User: A lysine on a helix of my target, a DUF5659 domain-containing protein from Spirochaetia, is ringed by nanobody side chains. What holds it?

Target: MEERVITTDLYEGAYYLCRGAQLANVAGKKWNGKIACELTFSSPQMAELQISFFKGEALVNLLTFRRMFGQVHALTYKEKRRCQNILKNGGSL

Starting nanobody: QVQLQESGGGLVQAGGSLRLSCKASGITVSSYLLTWYRQAPGKERELVALIFTDGGTLTVDSVKGRFTISRDNVQNTVYLEMNNLKPEDTAVYYCNADNMDTGEEYWGQGTQVTVSS

Structure prediction before any mutation:
């Protein structure tokens, strides 16, 4: 029923929001000494949306995309900040 | 001094509703990225919903259609309306205000929500 895609790409994430996908999860992970923010999106059509994005067939309204990109950027900012605080205090991700 | 004070938590039966409030002082809520997080015992704090400075909102999949974040700029207050509550929604709920441009971040002290089956 619902399909899921995980991505760290802000453009891909913004595209999914433009197409009505739901944010299922946000998780920072340590990767090669840095924090990567994994965004999980869900929709009945996530596989189709992902294919459209990578085939260069993703069409969106420009202003909607600008807003969605700003939202995805803010999401990753907040999650990276949360993770940095955990690491600063001696915790593990 | 900046303060975020959550209220409206409590004990409720499954299927019930609660409305959480986060009253801000020392900041203007419309200038901040406003977020509700929750943390159940033994689990990591997790994002539930956000309202962006442009007024757009986003909720995580697990609460979509049940929870609604909103903001009242006159009362300088952020709300989380929670409907059709489930035992898995049991957690301490935290209000967070973040200004990405200045790096300012503020947390409330949390309010307990307990949903009994």
């Amino acid at each position: 029923m619902e399909e899921r895609v995980i991505t760290t790409d802000l453009y891909e994430g913004a595209y999914y929001l433009c197409r009505g996908a739901q944010l299922a999860n946000v998780a920072g992970k340590k990767w090669n000494g840095k924090i990567a923010c994994e965004l999980t999106f869900s929709s009945p059509q996530m596989a189709e949306l992902q294919i459209s994005f990578f085939k260069g067939e993703a069409l969106v309204n420009l202003l909607t995309f600008r807003r969605m990109f700003g939202q995805v950027h803010a999401l990753t900012y907040k999650e990276k900040r949360r993770c940095q605080n955990i690491l600063k205090n001696g915790g593990s991700l | 001094q900046v303060q975020l004070q959550e209220s409206g938590g409590g004990l409720v039966q499954a299927g019930g509703s609660l409305r959480l409030s986060c009253k801000a002082s020392g900041i203007t809520v419309s200038s901040y990225l406003l977020t509700w997080y929750r943390q159940a015992p033994g689990k990591e704090r997790e994002l539930v919903a956000l309202i962006f400075t442009d007024g757009g909102t986003l909720t995580v999949d697990s609460v979509k259609g049940r929870f609604t974040i909103s903001r009242d700029n006159v009362q300088n207050t952020v709300y989380l309306e929670m409907n059709n509550l489930k035992p898995e929604d049991t957690a301490v709920y935290y209000c967070n205000a973040d200004n990405m441009d200045t790096g300012e971040e503020y947390w409330g002290q949390g309010t307990q929500v307990t949903v009994s089956s």

Reply: Numbering sequentially along each chain, that is target Lys78. Binder Leu33, Thr35 and Tyr37 rest against it, Asn96 hydrogen-bonds to it, and Asp98 pairs with its charge. Every structure and binding outcome here is computed, not measured.

User: The first candidate is T28S+G56N+T57A+G103D. Thr28 (CDR1) and Thr57 (CDR2) make no lasting contact, Gly56 grazes target Arg67 and Gln71, and the Gly103 backbone (CDR3) hydrogen-bonds to target Arg81. Which design is predicted to bind more strongly?

Reply: The candidate, which becomes the running best. Asp103 hydrogen-bonds to target Tyr77 and salt-bridges Arg81, though binder Asp54 releases target Arg67 and binder Asp98 loses its Tyr77 hydrogen bond. An acid plausibly suits this basic patch, but no substitution is isolated.

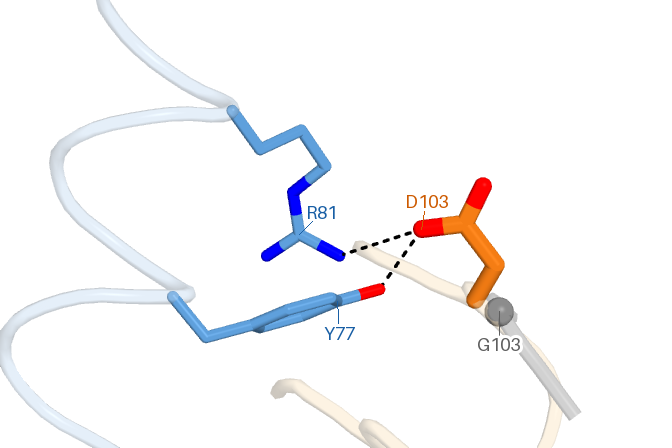
G103D beside target Tyr77 and Arg81, with the old side chain gray, the new orange and target residues blue. These views use one predicted model apiece and draw its polar contacts as dashes; a bond that most other predictions lack is treated as absent in the text.

User: Rate F52N+N96W+D98Y+D103E. Phe52 in CDR2 touches target Gln71 and Ala74; the CDR3 residues bond with target Tyr77, Lys78 and Arg81.

Reply: It is predicted to hurt greatly. No reliable pose emerges, perhaps because bulky rings replace Lys78's polar partners.

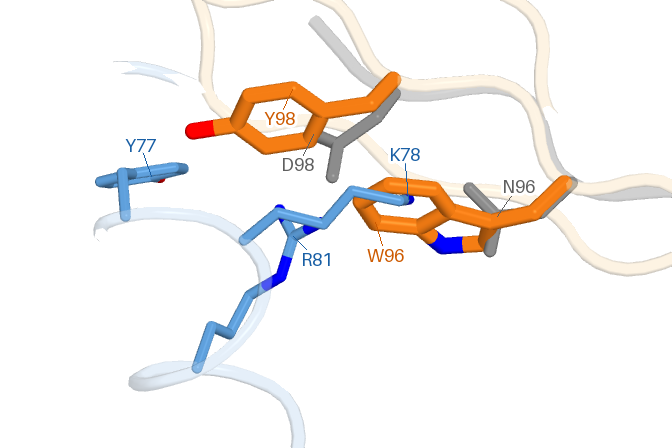
D98Y+N96W on the earlier pose, with target Tyr77, Lys78 and Arg81.

User: How would V29I, at a CDR1 position without stable target contact, change engagement?

Reply: Predicted engagement is about the same. Isoleucine finds no partner either, and the running best stays.

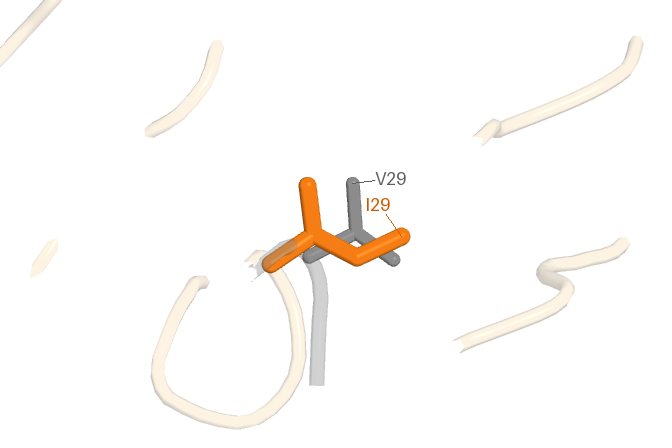
V29I, with no target residue near enough to draw.

User: Does N56H+T59S in CDR2 tighten or loosen the complex? Asn56 skims target Arg67 and Gln71, and Thr59 target Gln22 and Leu23.

Reply: It loosens the modelled complex. His56 lies against Arg67 and Gln71, hydrogen-bonding to the latter, while Ser59 grazes only Leu23. These contacts don't explain the loss.

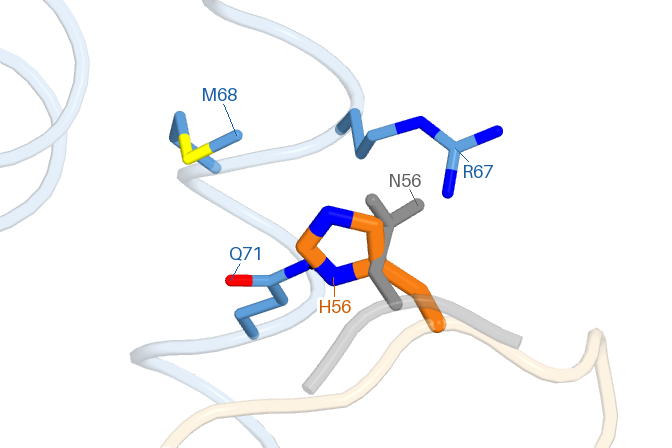
N56H with target Arg67, Met68 and Gln71.

User: Rank V29I+E105I against the running best. Val29 has no partner; Glu105 in CDR3 salt-bridges target Arg81.

Reply: The candidate is predicted to be stronger and is carried forward. Ile105 and Asp103 lean on target Arg81, and binder Tyr37 and Trp107 reach target Arg82. Since V29I alone is neutral, E105I probably drives the gain, perhaps through better packing.

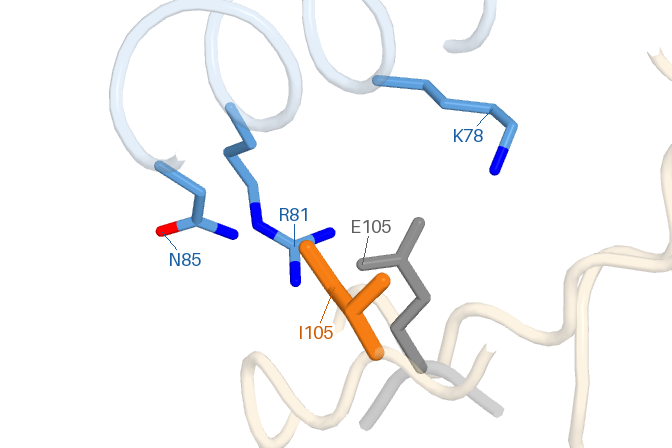
E105I with target Lys78, Arg81 and Asn85.

User: Does L58A+N96F+M100I+I105V help or hurt? Leu58 (CDR2) touches target Leu75, Asn96 target Lys78, Met100 (CDR3) target Ala74 and Tyr77, and Ile105 target Arg81.

Reply: It hurts predicted binding badly, leaving the placement uncertain. Reduced packing and a missing hydrogen bond could both contribute.

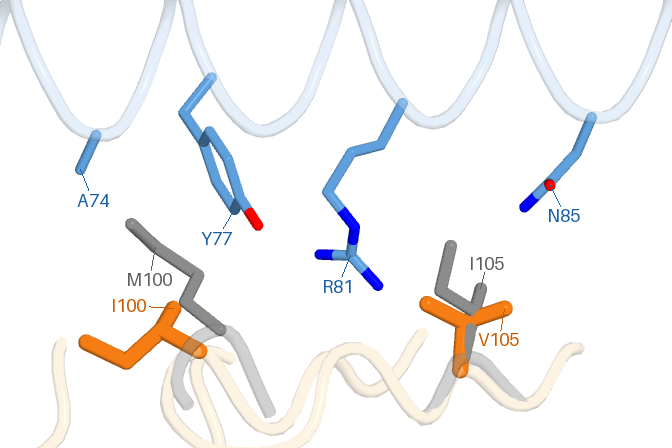
M100I+I105V on the earlier pose, with target Ala74, Tyr77, Arg81 and Asn85.

User: How would T35Y+F52N+T59M+N96E change engagement? Thr35 (CDR1) and Asn96 meet target Lys78, Phe52 covers target Gln71 and Ala74, and Thr59 brushes target Leu23.

Reply: Predicted engagement weakens sharply, with no dependable pose. Crowding around Lys78 or lost hydrophobic cover may be responsible.

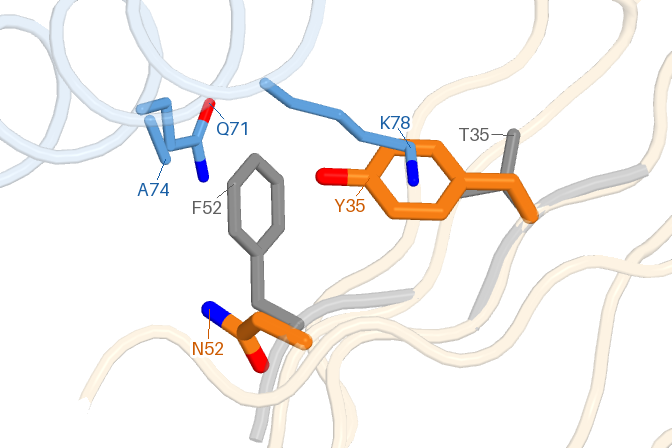
F52N+T35Y on the earlier pose, with target Gln71, Ala74 and Lys78.

User: Does F52L, replacing that ring over target Gln71 and Ala74, tighten or loosen the complex?

Reply: It tightens the modelled complex and joins the running best. The pose shifts: Leu52 sits on target Gly70 and Ala74, binder Leu33 and Leu50 gain contact with Ala74, and framework Tyr37 hydrogen-bonds to target Lys78. Contacts with target Arg4, Ala24 and Arg82 disappear. A smaller hydrophobe probably lets the binder settle against the helix's small residues.

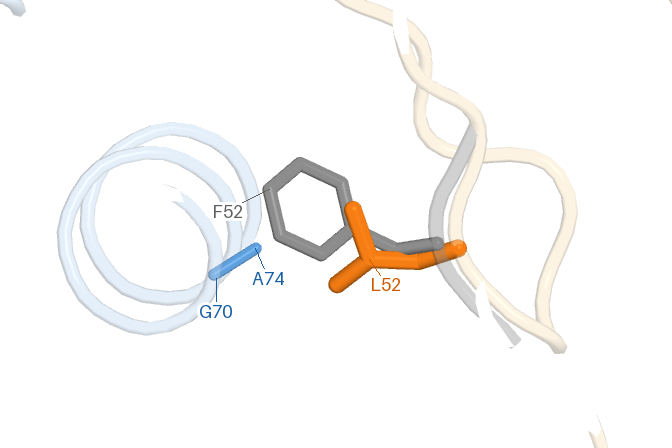
F52L with target Gly70 and Ala74, the old binder overlaid on the new pose.

User: Rank D98K+N99D in CDR3. Asp98 touches target Tyr77 and salt-bridges target Lys78 and Arg81; Asn99 grazes Tyr77.

Reply: The running best is predicted to bind far more strongly. The candidate cannot be placed reliably, plausibly because Lys98 faces two positive charges, although N99D may contribute.

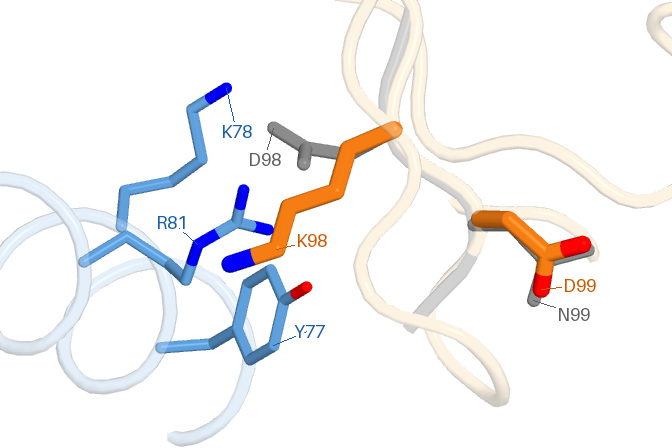
D98K+N99D on the earlier pose, with target Tyr77, Lys78 and Arg81.

User: Rate L50I. Leu50 in CDR2 rests on target Ala74 and Leu75.

Reply: It hurts predicted binding. Ile50 trades Ala74 for target Lys78, which loses its hydrogen bond with binder Tyr37. Branching near the backbone may spoil the fit, despite added contacts from binder Asn56 and Leu58.

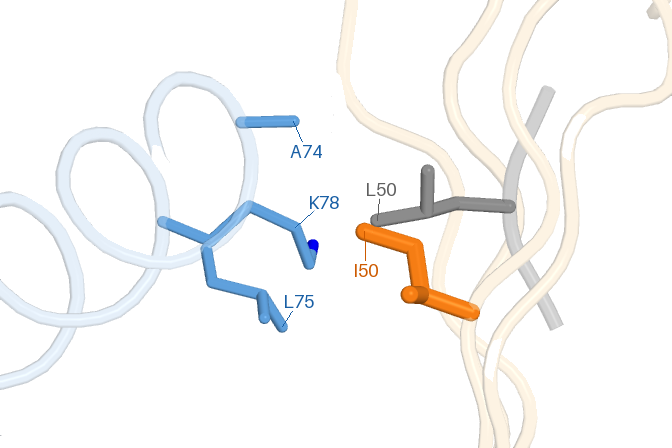
L50I with target Ala74, Leu75 and Lys78.

User: How would L50D+L52G+A57I+D103N change engagement? The leucines cover target Gly70, Ala74 and Leu75, Ala57's backbone bonds to target Gln71, and Asp103 to target Tyr77 and Arg81.

Reply: Computed engagement is much weaker, and no clear pose forms. Stripping two leucines from a nonpolar patch is a likely contributor.

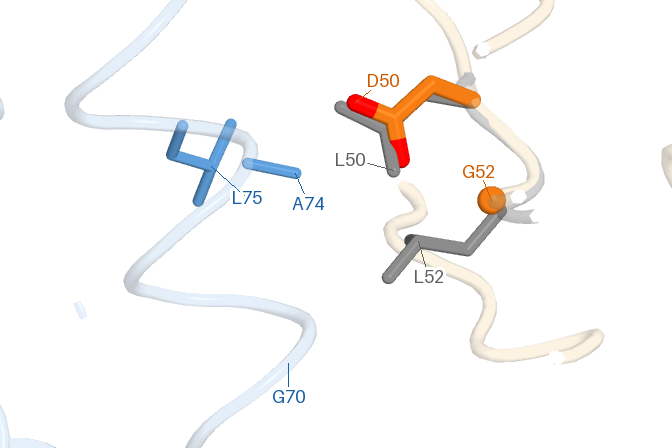
L50D+L52G on the earlier pose, with target Gly70, Ala74 and Leu75.

User: Does N56Y+I105E tighten or loosen things? Asn56 now hydrogen-bonds to the target's Gln71 and Arg67 backbone; Ile105 just brushes target Arg81.

Reply: The modelled complex loosens greatly. Glu105 regains its salt bridge, but Tyr56 merely rests on Gln71. Binder Tyr37 and Ala57 lose their hydrogen bonds, and Leu50 leaves target Ala74. These losses seemingly outweigh the restored charge pair.

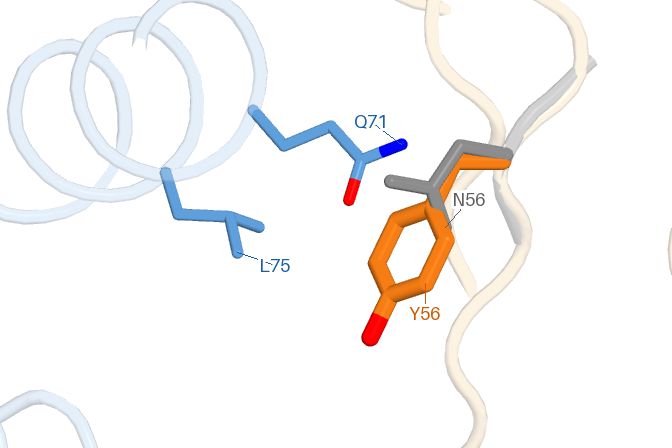
N56Y with target Gln71 and Leu75, the old binder overlaid on the new pose.

User: Rank L33I+N56I+A57M+M100F. Leu33 (CDR1) touches target Ala74 and Lys78, Asn56 and Ala57 bond to target Gln71, and Met100 meets target His73 and Tyr77.

Reply: The running best is expected to be far stronger. The candidate's pose is unresolved; Ile56 cannot make asparagine's side-chain hydrogen bonds, but any of the substitutions could matter.

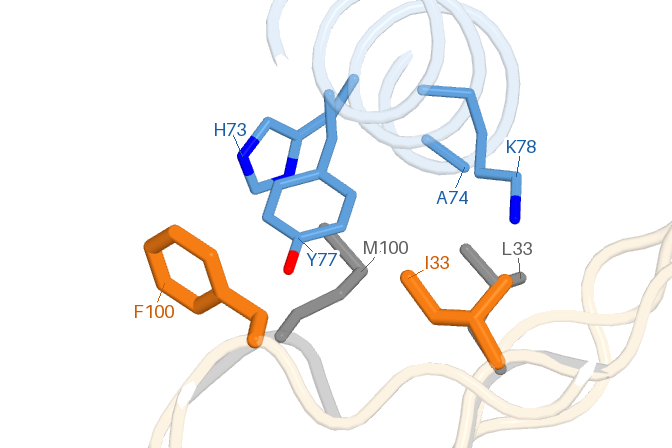
M100F+L33I on the earlier pose, with target His73, Ala74, Tyr77 and Lys78.

User: Rate L33I+T35V. Both old residues flank target Lys78, and Leu33 also meets target Ala74.

Reply: It is predicted to hurt severely. Val35 keeps Lys78, but Ile33 only grazes Ala74. Binder Tyr37 loses its hydrogen bond, Leu52 leaves target Ala74 and Asp98 leaves target Tyr77, while framework Asp61 gains target Leu23 and Ala24. Together, these modest changes apparently unseat the core.

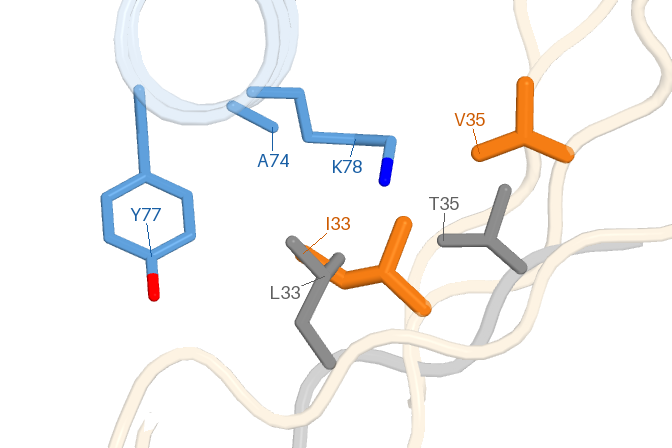
L33I+T35V with target Ala74, Tyr77 and Lys78.

User: How would N56Y alone change engagement, given Asn56's bonds to target Arg67 and Gln71?

Reply: Predicted engagement falls steeply, without a trustworthy pose, so tyrosine does harm even without I105E. Alongside the histidine candidate, this suggests rings fit here less well than a compact amide.

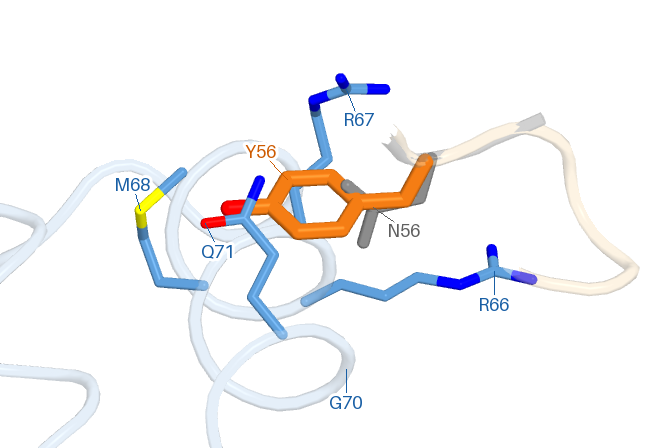
N56Y on the earlier pose, with target residues including Arg67 and Gln71.

User: Does N56Y+D103W tighten or loosen the complex? Asn56 has those same partners, and Asp103 bonds to target Tyr77 and Arg81.

Reply: The modelled complex is far looser, with no settled arrangement. N56Y could account for that, so tryptophan's effect is unknown.

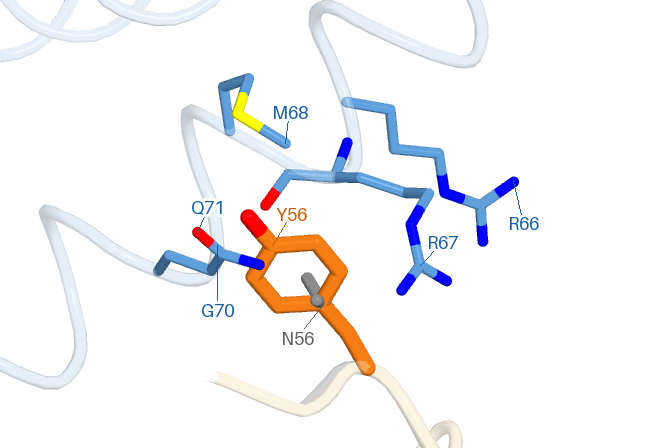
N56Y on the earlier pose, with target Arg66, Arg67, Met68, Gly70 and Gln71.

User: Rank L33A+N96Y. Leu33 lies against target Ala74 and Lys78, and Asn96 hydrogen-bonds to that lysine.

Reply: Predicted binding heavily favors the running best. The candidate has no convincing pose, possibly because it opens a gap on one side of Lys78 and crowds another.

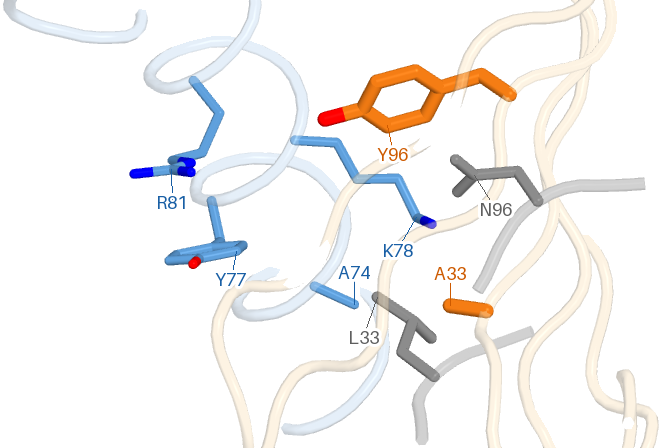
L33A+N96Y with target Ala74, Tyr77, Lys78 and Arg81.

User: Which design is best overall?

Reply: The one carrying T28S+V29I+F52L+G56N+T57A+G103D+E105I. It is predicted to bind far better than the start, with a confidently modelled interface.

Final nanobody: QVQLQESGGGLVQAGGSLRLSCKASGISISSYLLTWYRQAPGKERELVALILTDGNALTVDSVKGRFTISRDNVQNTVYLEMNNLKPEDTAVYYCNADNMDTDEIYWGQGTQVTVSS

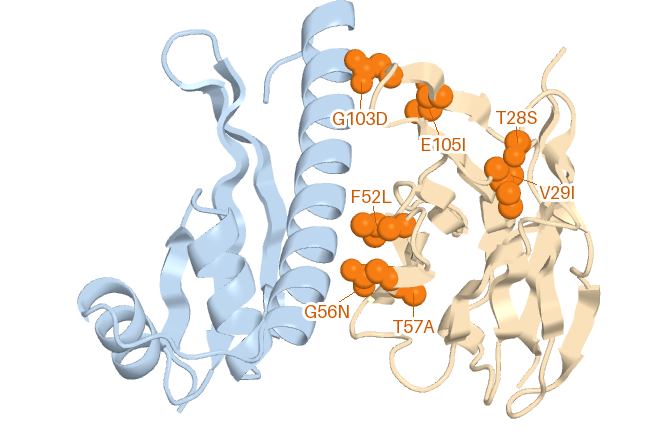
The final complex, target pale blue and binder pale orange, with side chains that differ from the start as orange spheres.

User: What does this target want from a binder?

Reply: The predictions favor enclosing target Lys78, with binder Leu33 and Thr35 for packing, Tyr37 and Asn96 for hydrogen bonds, and an acid at 98 that also pairs with target Arg81. Leucines at binder positions 50, 52 and 58 suit the nonpolar patch of target Gly70, Ala74 and Leu75. At one edge, the binder's compact Asn56 and its Ala57 backbone hold target Gln71. At the other, binder Met100 and Asp103 hold target Tyr77, and isoleucine appears preferable to glutamate at 105.

The predictions disfavor isoleucine at 50, tyrosine at 56 and the pair L33I+T35V. Aromatics at 96, a positive charge at 98, and asparagine or glycine at 52 also look unfavorable, though they appear only alongside other substitutions. A close fit around the helix seems to matter more than simply adding a contact or salt bridge.